# Shaping a minibinder for a Hydrocarboniphaga effusa peptidase-domain protein

Target sequence: MDDVGISAIDIDRQLVRFPSRTFVAQIEGESMIEAGLLDKDFVVAERESHCRHGDIVVALVDGSVTVKYLRDENGEVFLRPANKAHTDIRPKRELQILGLVVGSFRKMV

Starting binder: DASVKLMVPLAANKEIEEAFRELIEAFRKYQEALENGTNPEEYARKYDEALERFVDLLEEEFRKQLQESQ

Predicted structure:
Amino acid sequence: MDDVGISAIDIDRQLVRFPSRTFVAQIEGESMIEAGLLDKDFVVAERESHCRHGDIVVALVDGSVTVKYLRDENGEVFLRPANKAHTDIRPKRELQILGLVVGSFRKMV
Amino acid sequence: DASVKLMVPLAANKEIEEAFRELIEAFRKYQEALENGTNPEEYARKYDEALERFVDLLEEEFRKQLQESQ
């Protein structure tokens, strides 16, 4: 699946279905660039959705809100950036999944 | 590190919901223009305008929510 431009299509299909459980967040930084999510991009996320290994999530981890891949390996749940220059986040105190990322959008011009 | 600046429910108010719907429609028109080869640059600008309105509403709602939580 080609990620360029597909985020807005995904937004339409999912947001029409769940407006009461949907929020928009703005990304800061470069930890997800290999997933096509750039600094200042907006993500669309659904609260109360089942999140699985490999999903992109908005999460509260050790007091900070971030967007990362969710990993569930051998019973260990942790967060992985989509950027080789960044390292996995293994929660020390808390991990709360705030929402499943289902789309993104950015300015075209 | 923190990678999220703003979180705003889509259903926070009707203006946000309507602006989002307009953004999606503008994107659809842009996709159509690309497929047909008819003036996609104009429709990209229209999409950006709809996005700007949507983002302005999100930012205004976010600032209001921060004030109300104090």
């Amino acid at each position: 699946m080609d990620d360029v431009g597909i985020s807005a299509i995904d937004i339409d299909r999912q947001l029409v279905r769940f407006p009461s459980r949907t929020f928009v967040a703005q990304i800061e930084g470069e930890s997800m660039i290999e997933a096509g999510l750039l600094d200042k991009d907006f993500v669309v996320a659904e609260r109360e959705s089942h999140c699985r290994h490999g999903d992109i999530v908005v999460a509260l981890v050790d007091g900070s809100v971030t967007v990362k891949y969710l990993r569930d390996e051998n019973g260990e749940v942790f967060l992985r950036p989509a950027n080789k220059a960044h390292t996995d986040i293994r929660p020390k105190r808390e991990l709360q999944i705030l929402g499943l990322v289902v789309g993104s959008f950015r300015k075209m011009v | 590190d923190a990678s999220v600046k703003l979180m705003v429910p889509l259903a926070a108010n009707k203006e946000i919901e309507e602006a989002f719907r307009e953004l999606i429609e503008a994107f659809r028109k842009y996709q159509e223009a690309l497929e047909n080869g008819t003036n996609p640059e104009e429709y990209a600008r229209k999409y950006d305008e709809a996005l700007e309105r949507f983002v302005d509403l999100l930012e205004e709602e976010f600032r209001k929510q921060l004030q109300e939580s104090q």

The target is a peptidase S24/S26A/S26B/S26C domain-containing protein from Hydrocarboniphaga effusa. The 70-residue binder pairs a strand with target residues Thr22 to Glu28. Its first helix lies against target Ile11 and Phe105, and its second against target Val24, Phe42 and the tail from Phe105 to Val109.

All structures and binding outcomes here are computed rather than measured. Each trial alters the best design so far, called the template. Residues belong to the binder unless marked as the target's.

## The strand and its flanking helices

Trial 1. Which is predicted to bind more strongly, the template or a variant with leucine in place of Ser3, tyrosine in place of Val8 and tryptophan in place of Phe20?

Result: The template, by a wide predicted margin. Positions 3 and 8 lose their backbone hydrogen bonds to target Glu28 and Val24, while position 20 moves from target Ile11 and Leu15 to Val16 and Phe105. Disrupted strand pairing is a likely cause, though no single mutation can be blamed.

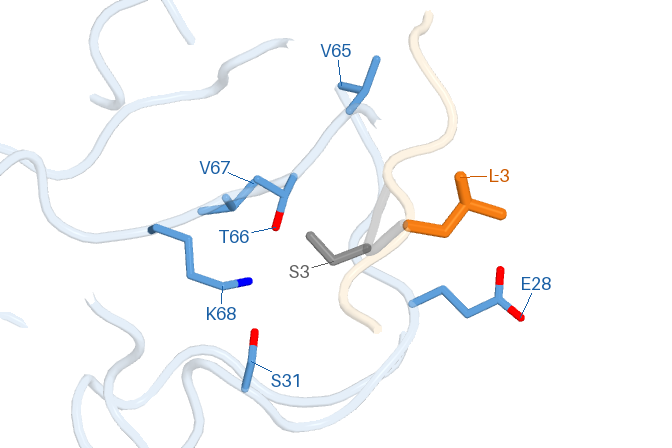
Leucine (orange, new) in place of Ser3 (gray, old), near target Glu28, Val65 and Thr66 (blue). In every panel, a dashed line is a polar contact in that particular model; some don't hold up in repeat predictions, and the text doesn't count them.

Trial 2. Do leucine in place of Lys5, isoleucine in place of Met7 and aspartate in place of Glu52 improve modelled binding, or are they a liability?

Result: They improve predicted binding, and all three enter the template. Leu5 removes a like charge beside target Lys40 and rests against that residue. Ile7 keeps target Phe23 but gives up Leu98. Asp52 forms a salt bridge with target Lys107, where glutamate had no steady partner. Better charge matching may explain the shared gain.

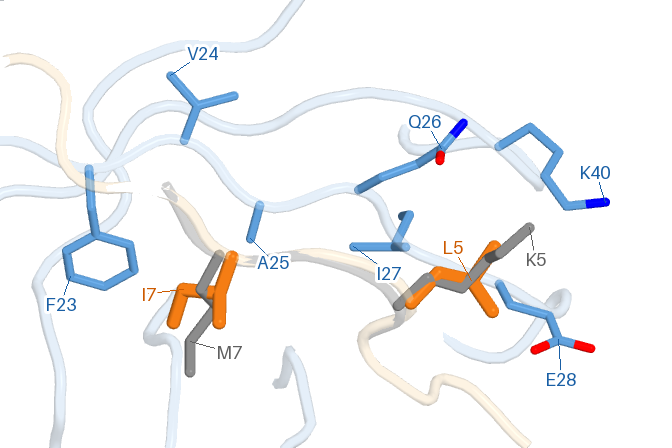
Leucine in place of Lys5 and isoleucine in place of Met7, with target Phe23, Gln26, Glu28 and Lys40.

## The second helix and the loop

Trial 3. Is threonine in place of Tyr47 beneficial for engaging the target?

Result: No, it is predicted to be very detrimental. Tyrosine hydrogen-bonds to the backbone of target Arg106 and touches target Met108. Threonine, probably too short, does neither, and Phe27 and Tyr30 also lose target Met108.

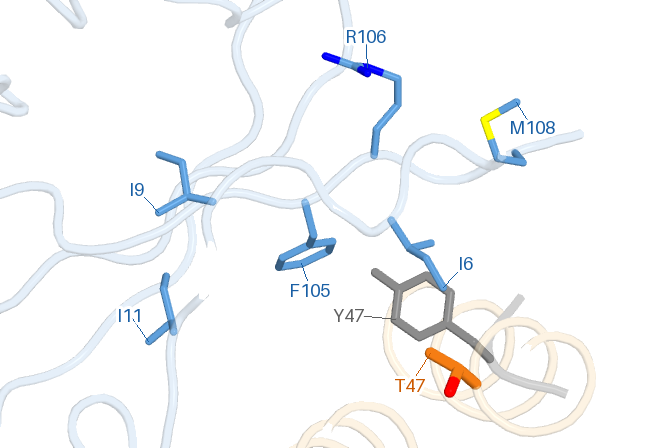
Threonine in place of Tyr47, near target Arg106 and Met108.

Trial 4. What happens to computed affinity with arginine in place of Leu10?

Result: Predicted affinity falls sharply. Leu10, in the loop, lies against target Thr22 and shares a backbone hydrogen bond with it. The variant cannot be placed reliably, so a poor fit for the long, charged side chain is only an inference.

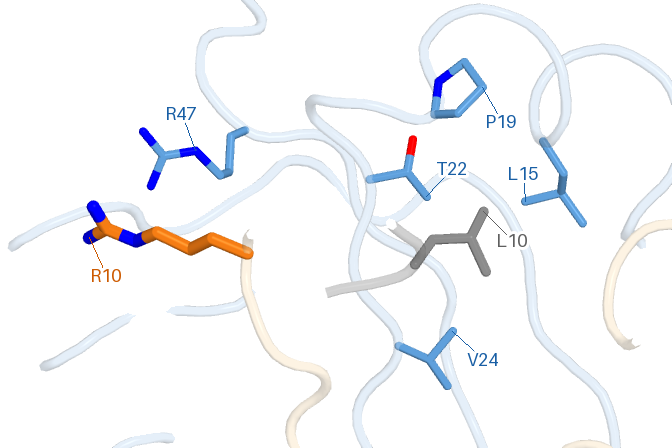
Arginine in place of Leu10, overlaid on the template's pose near target Leu15, Pro19 and Thr22.

Trial 5. True or false: with valine in place of Phe54, the binder is no longer expected to bind as well as the template.

Result: True, modelled binding is much weaker. Phenylalanine spans target Val24 and Phe105, whereas valine reaches only the latter, probably leaving a hydrophobic gap.

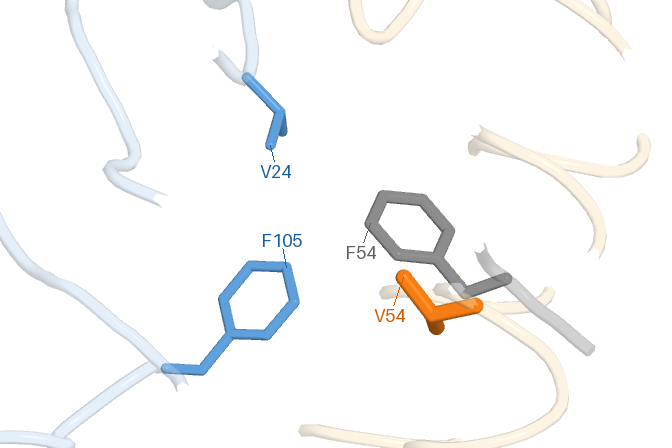
Valine in place of Phe54, with target Val24 and Phe105.

Trial 6. Rank tyrosine in place of Leu51 against the template: which is expected to bind more strongly?

Result: The variant is predicted to be stronger and becomes the template. Tyrosine keeps leucine's contacts with target Phe105, Arg106 and Lys107 and adds target Phe42, suggesting that its ring fills the space better.

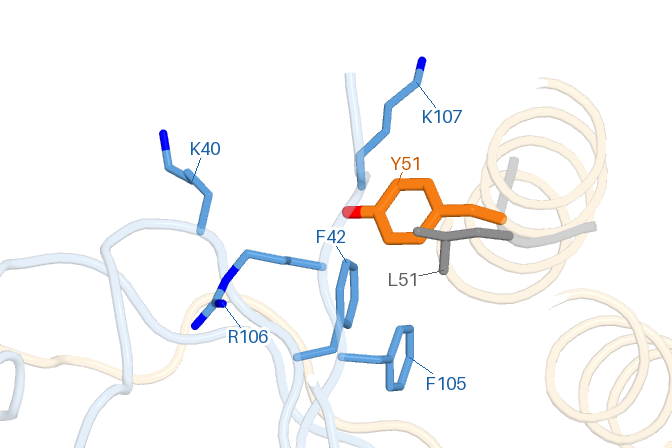
Tyrosine in place of Leu51, among target Phe42, Phe105 and Lys107.

## The strand and the amino terminus

Trial 7. Do tryptophan in place of Leu6, leucine in place of Ile7 and glutamate in place of Leu23 help or hinder modelled binding?

Result: Together they are a large predicted liability. Yet Trp6 adds contacts with target Gln26 and Phe42, Leu7 adds target Ala25, and Glu23 still meets target Phe105. The contacts do not explain the loss, although burying glutamate's charge could contribute.

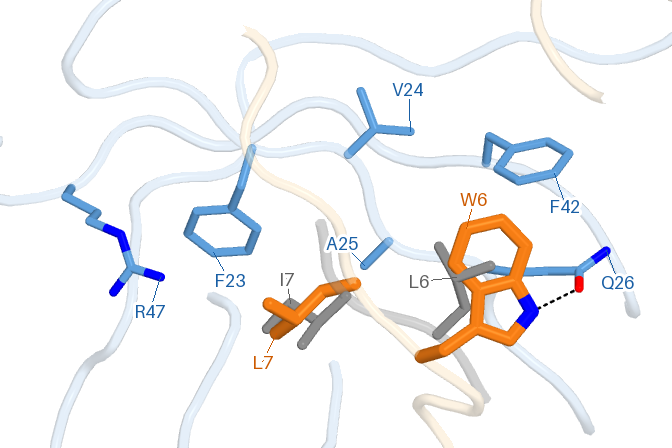
Tryptophan in place of Leu6 and leucine in place of Ile7, with target Phe23, Gln26 and Phe42.

Trial 8. Can histidine in place of Ser3 be regarded as beneficial?

Result: No, it is predicted to be inconsequential, and Ser3 stays. Both residues bond to target Glu28 through the backbone, which may be why the exchange matters little.

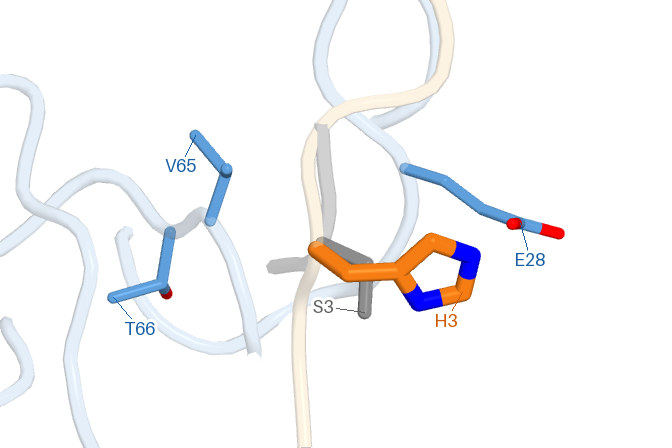
Histidine in place of Ser3, near target Glu28, Val65 and Thr66.

Trial 9. What happens to predicted affinity with serine in place of Asp1?

Result: Computed affinity holds steady, so Asp1 stays. Serine loses the hydrogen bond to target His86 and only grazes it. Ser3 gains a hydrogen bond to target Glu28, perhaps compensating.

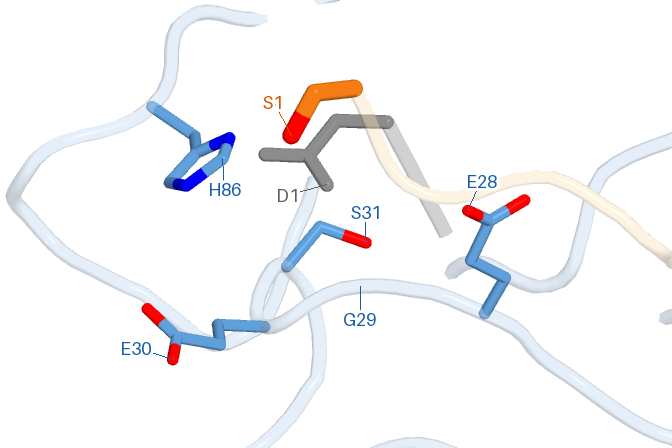
Serine in place of Asp1, near target Glu28, Gly29 and His86.

## Hydrophobic contacts across the interface

Trial 10. True or false: aspartate in place of Tyr51 weakens modelled binding.

Result: True, predicted binding is far weaker, and no reliable bound arrangement emerges. A short, charged side chain presumably cannot replace a ring against target Phe42 and Phe105.

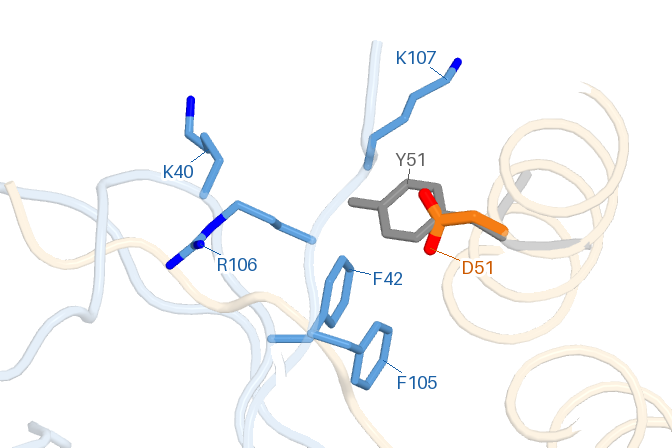
Aspartate in place of Tyr51, overlaid on the template's pose near target Phe42, Phe105 and Lys107.

Trial 11. Rank tyrosine in place of Phe27 against the template: which has the stronger computed binding?

Result: Neither; they are predicted to be equivalent, and Phe27 stays. Tyrosine keeps target Met108 but loses target Ile9 and Ile11, at no evident cost.

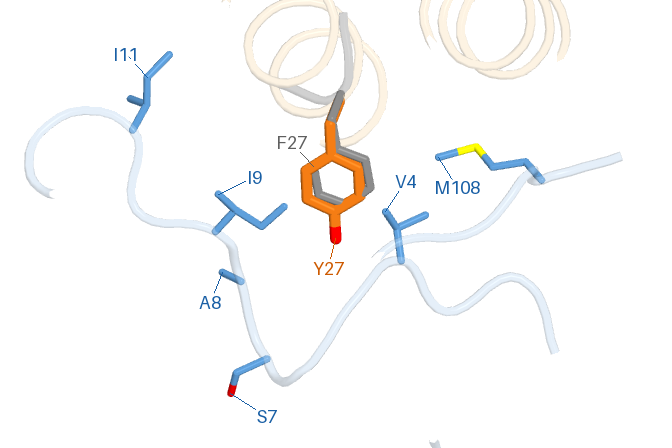
Tyrosine in place of Phe27, near target Ile9, Ile11 and Met108.

Trial 12. Does lysine in place of Ile7 improve expected binding, or is it a liability?

Result: Neither; the prediction is neutral, and Ile7 stays. Lysine preserves the contact with target Phe23, plausibly through its hydrocarbon stem.

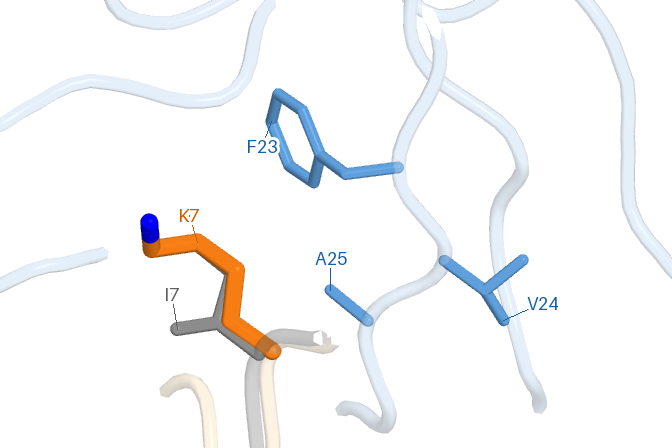
Lysine in place of Ile7, beside target Phe23, Val24 and Ala25.

Trial 13. Is phenylalanine in place of Tyr51 beneficial?

Result: No, modelled binding is about the same, and Tyr51 stays. Both rings touch target Phe42, Phe105, Arg106 and Lys107, so the hydroxyl appears dispensable.

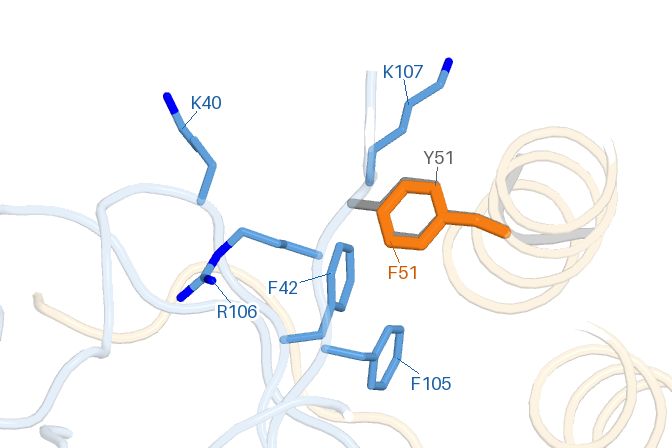
Phenylalanine in place of Tyr51, among target Phe42, Phe105 and Lys107.

Trial 14. What happens to predicted affinity with glutamine in place of Leu10, phenylalanine in place of Tyr30 and phenylalanine in place of Leu58?

Result: Expected affinity falls steeply. Positions 30 and 58 keep their partners, but Gln10 loses its hold on target Val16 and its backbone bond to target Thr22. Leu6 also loses its bond to target Gln26. A polar residue at position 10 may loosen the strand, though this trial does not isolate it.

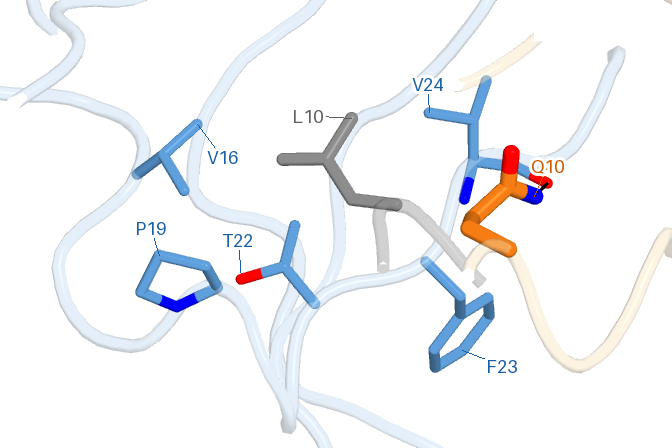
Glutamine in place of Leu10, near target Val16, Pro19 and Thr22.

## The helices around target Phe105

Trial 15. True or false: methionine in place of Phe20 weakens modelled binding.

Result: False; predicted binding improves, and Met20 joins the template. It keeps target Val16 while giving up target Val44 and Phe105. Meanwhile Leu10, Ala11 and Glu17 gain contact with target Pro19, so the flexible side chain may let this region settle closer.

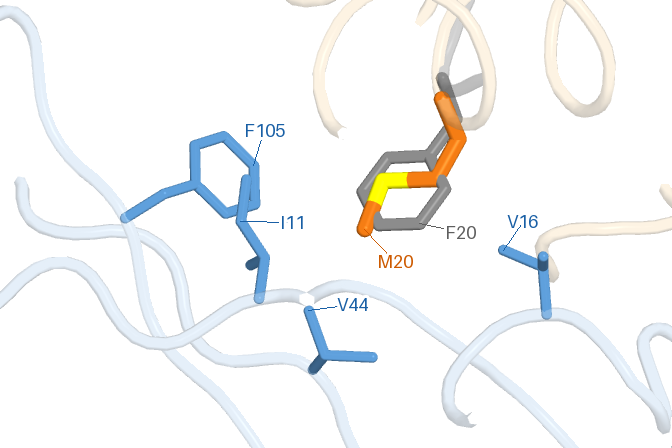
Methionine in place of Phe20, near target Val16, Val44 and Phe105.

Trial 16. Rank tyrosine in place of Leu23 against the template: which is expected to bind more strongly?

Result: The template is predicted to be far stronger. Leucine touches target Ile11 and Phe105, tyrosine only the latter. Ala11, Arg21 and Ile24 also lose contacts, suggesting that the larger, more polar side chain displaces the first helix.

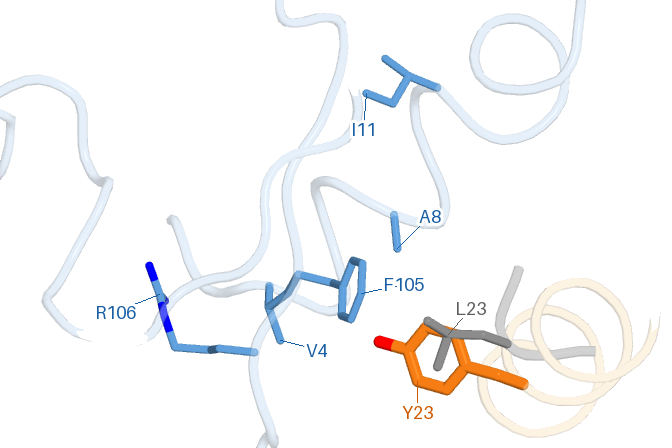
Tyrosine in place of Leu23, near target Ile11 and Phe105.

Trial 17. Does tryptophan in place of Tyr51 improve computed binding, or is it a liability?

Result: It is a serious predicted liability. Tryptophan keeps target Phe42, Arg106 and Lys107 but loses target Phe105, and the binder's Leu10 and Ala11 leave target Pro19. The double ring is probably too bulky.

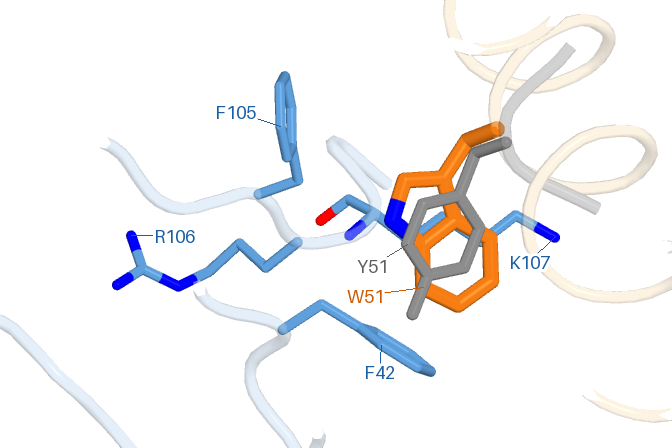
Tryptophan in place of Tyr51, near target Phe42, Phe105 and Lys107.

## The whole interface

The best design carries Leu5, Ile7, Met20, Tyr51 and Asp52, and its predicted binding is far better than the starting binder's.

Its sequence: DASVLLIVPLAANKEIEEAMRELIEAFRKYQEALENGTNPEEYARKYDEAYDRFVDLLEEEFRKQLQESQ

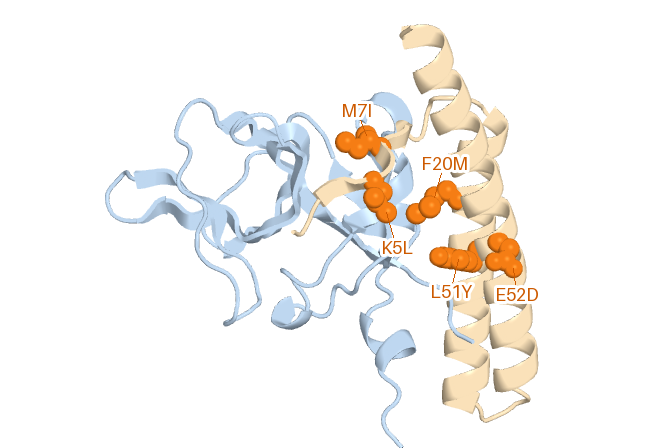
The final complex, with the target pale blue, the binder pale orange and the changed side chains as orange spheres.

The predictions favor a strand and loop that keep their backbone pairing with target Thr22 to Glu28, with leucine at position 10. Position 3 tolerates histidine, position 7 lysine and position 1 serine. Leu5 beside target Lys40 and Asp52 beside target Lys107 are favored as part of a set with Ile7.

On the helices, they favor flexible methionine at 20, leucine at 23, phenylalanine or tyrosine at 27, tyrosine reaching the target's tail at 47, a single aromatic ring at 51 and phenylalanine at 54. They argue against arginine at 10, aspartate at 51, shortening 47 or 54, and oversized rings at 23 or 51.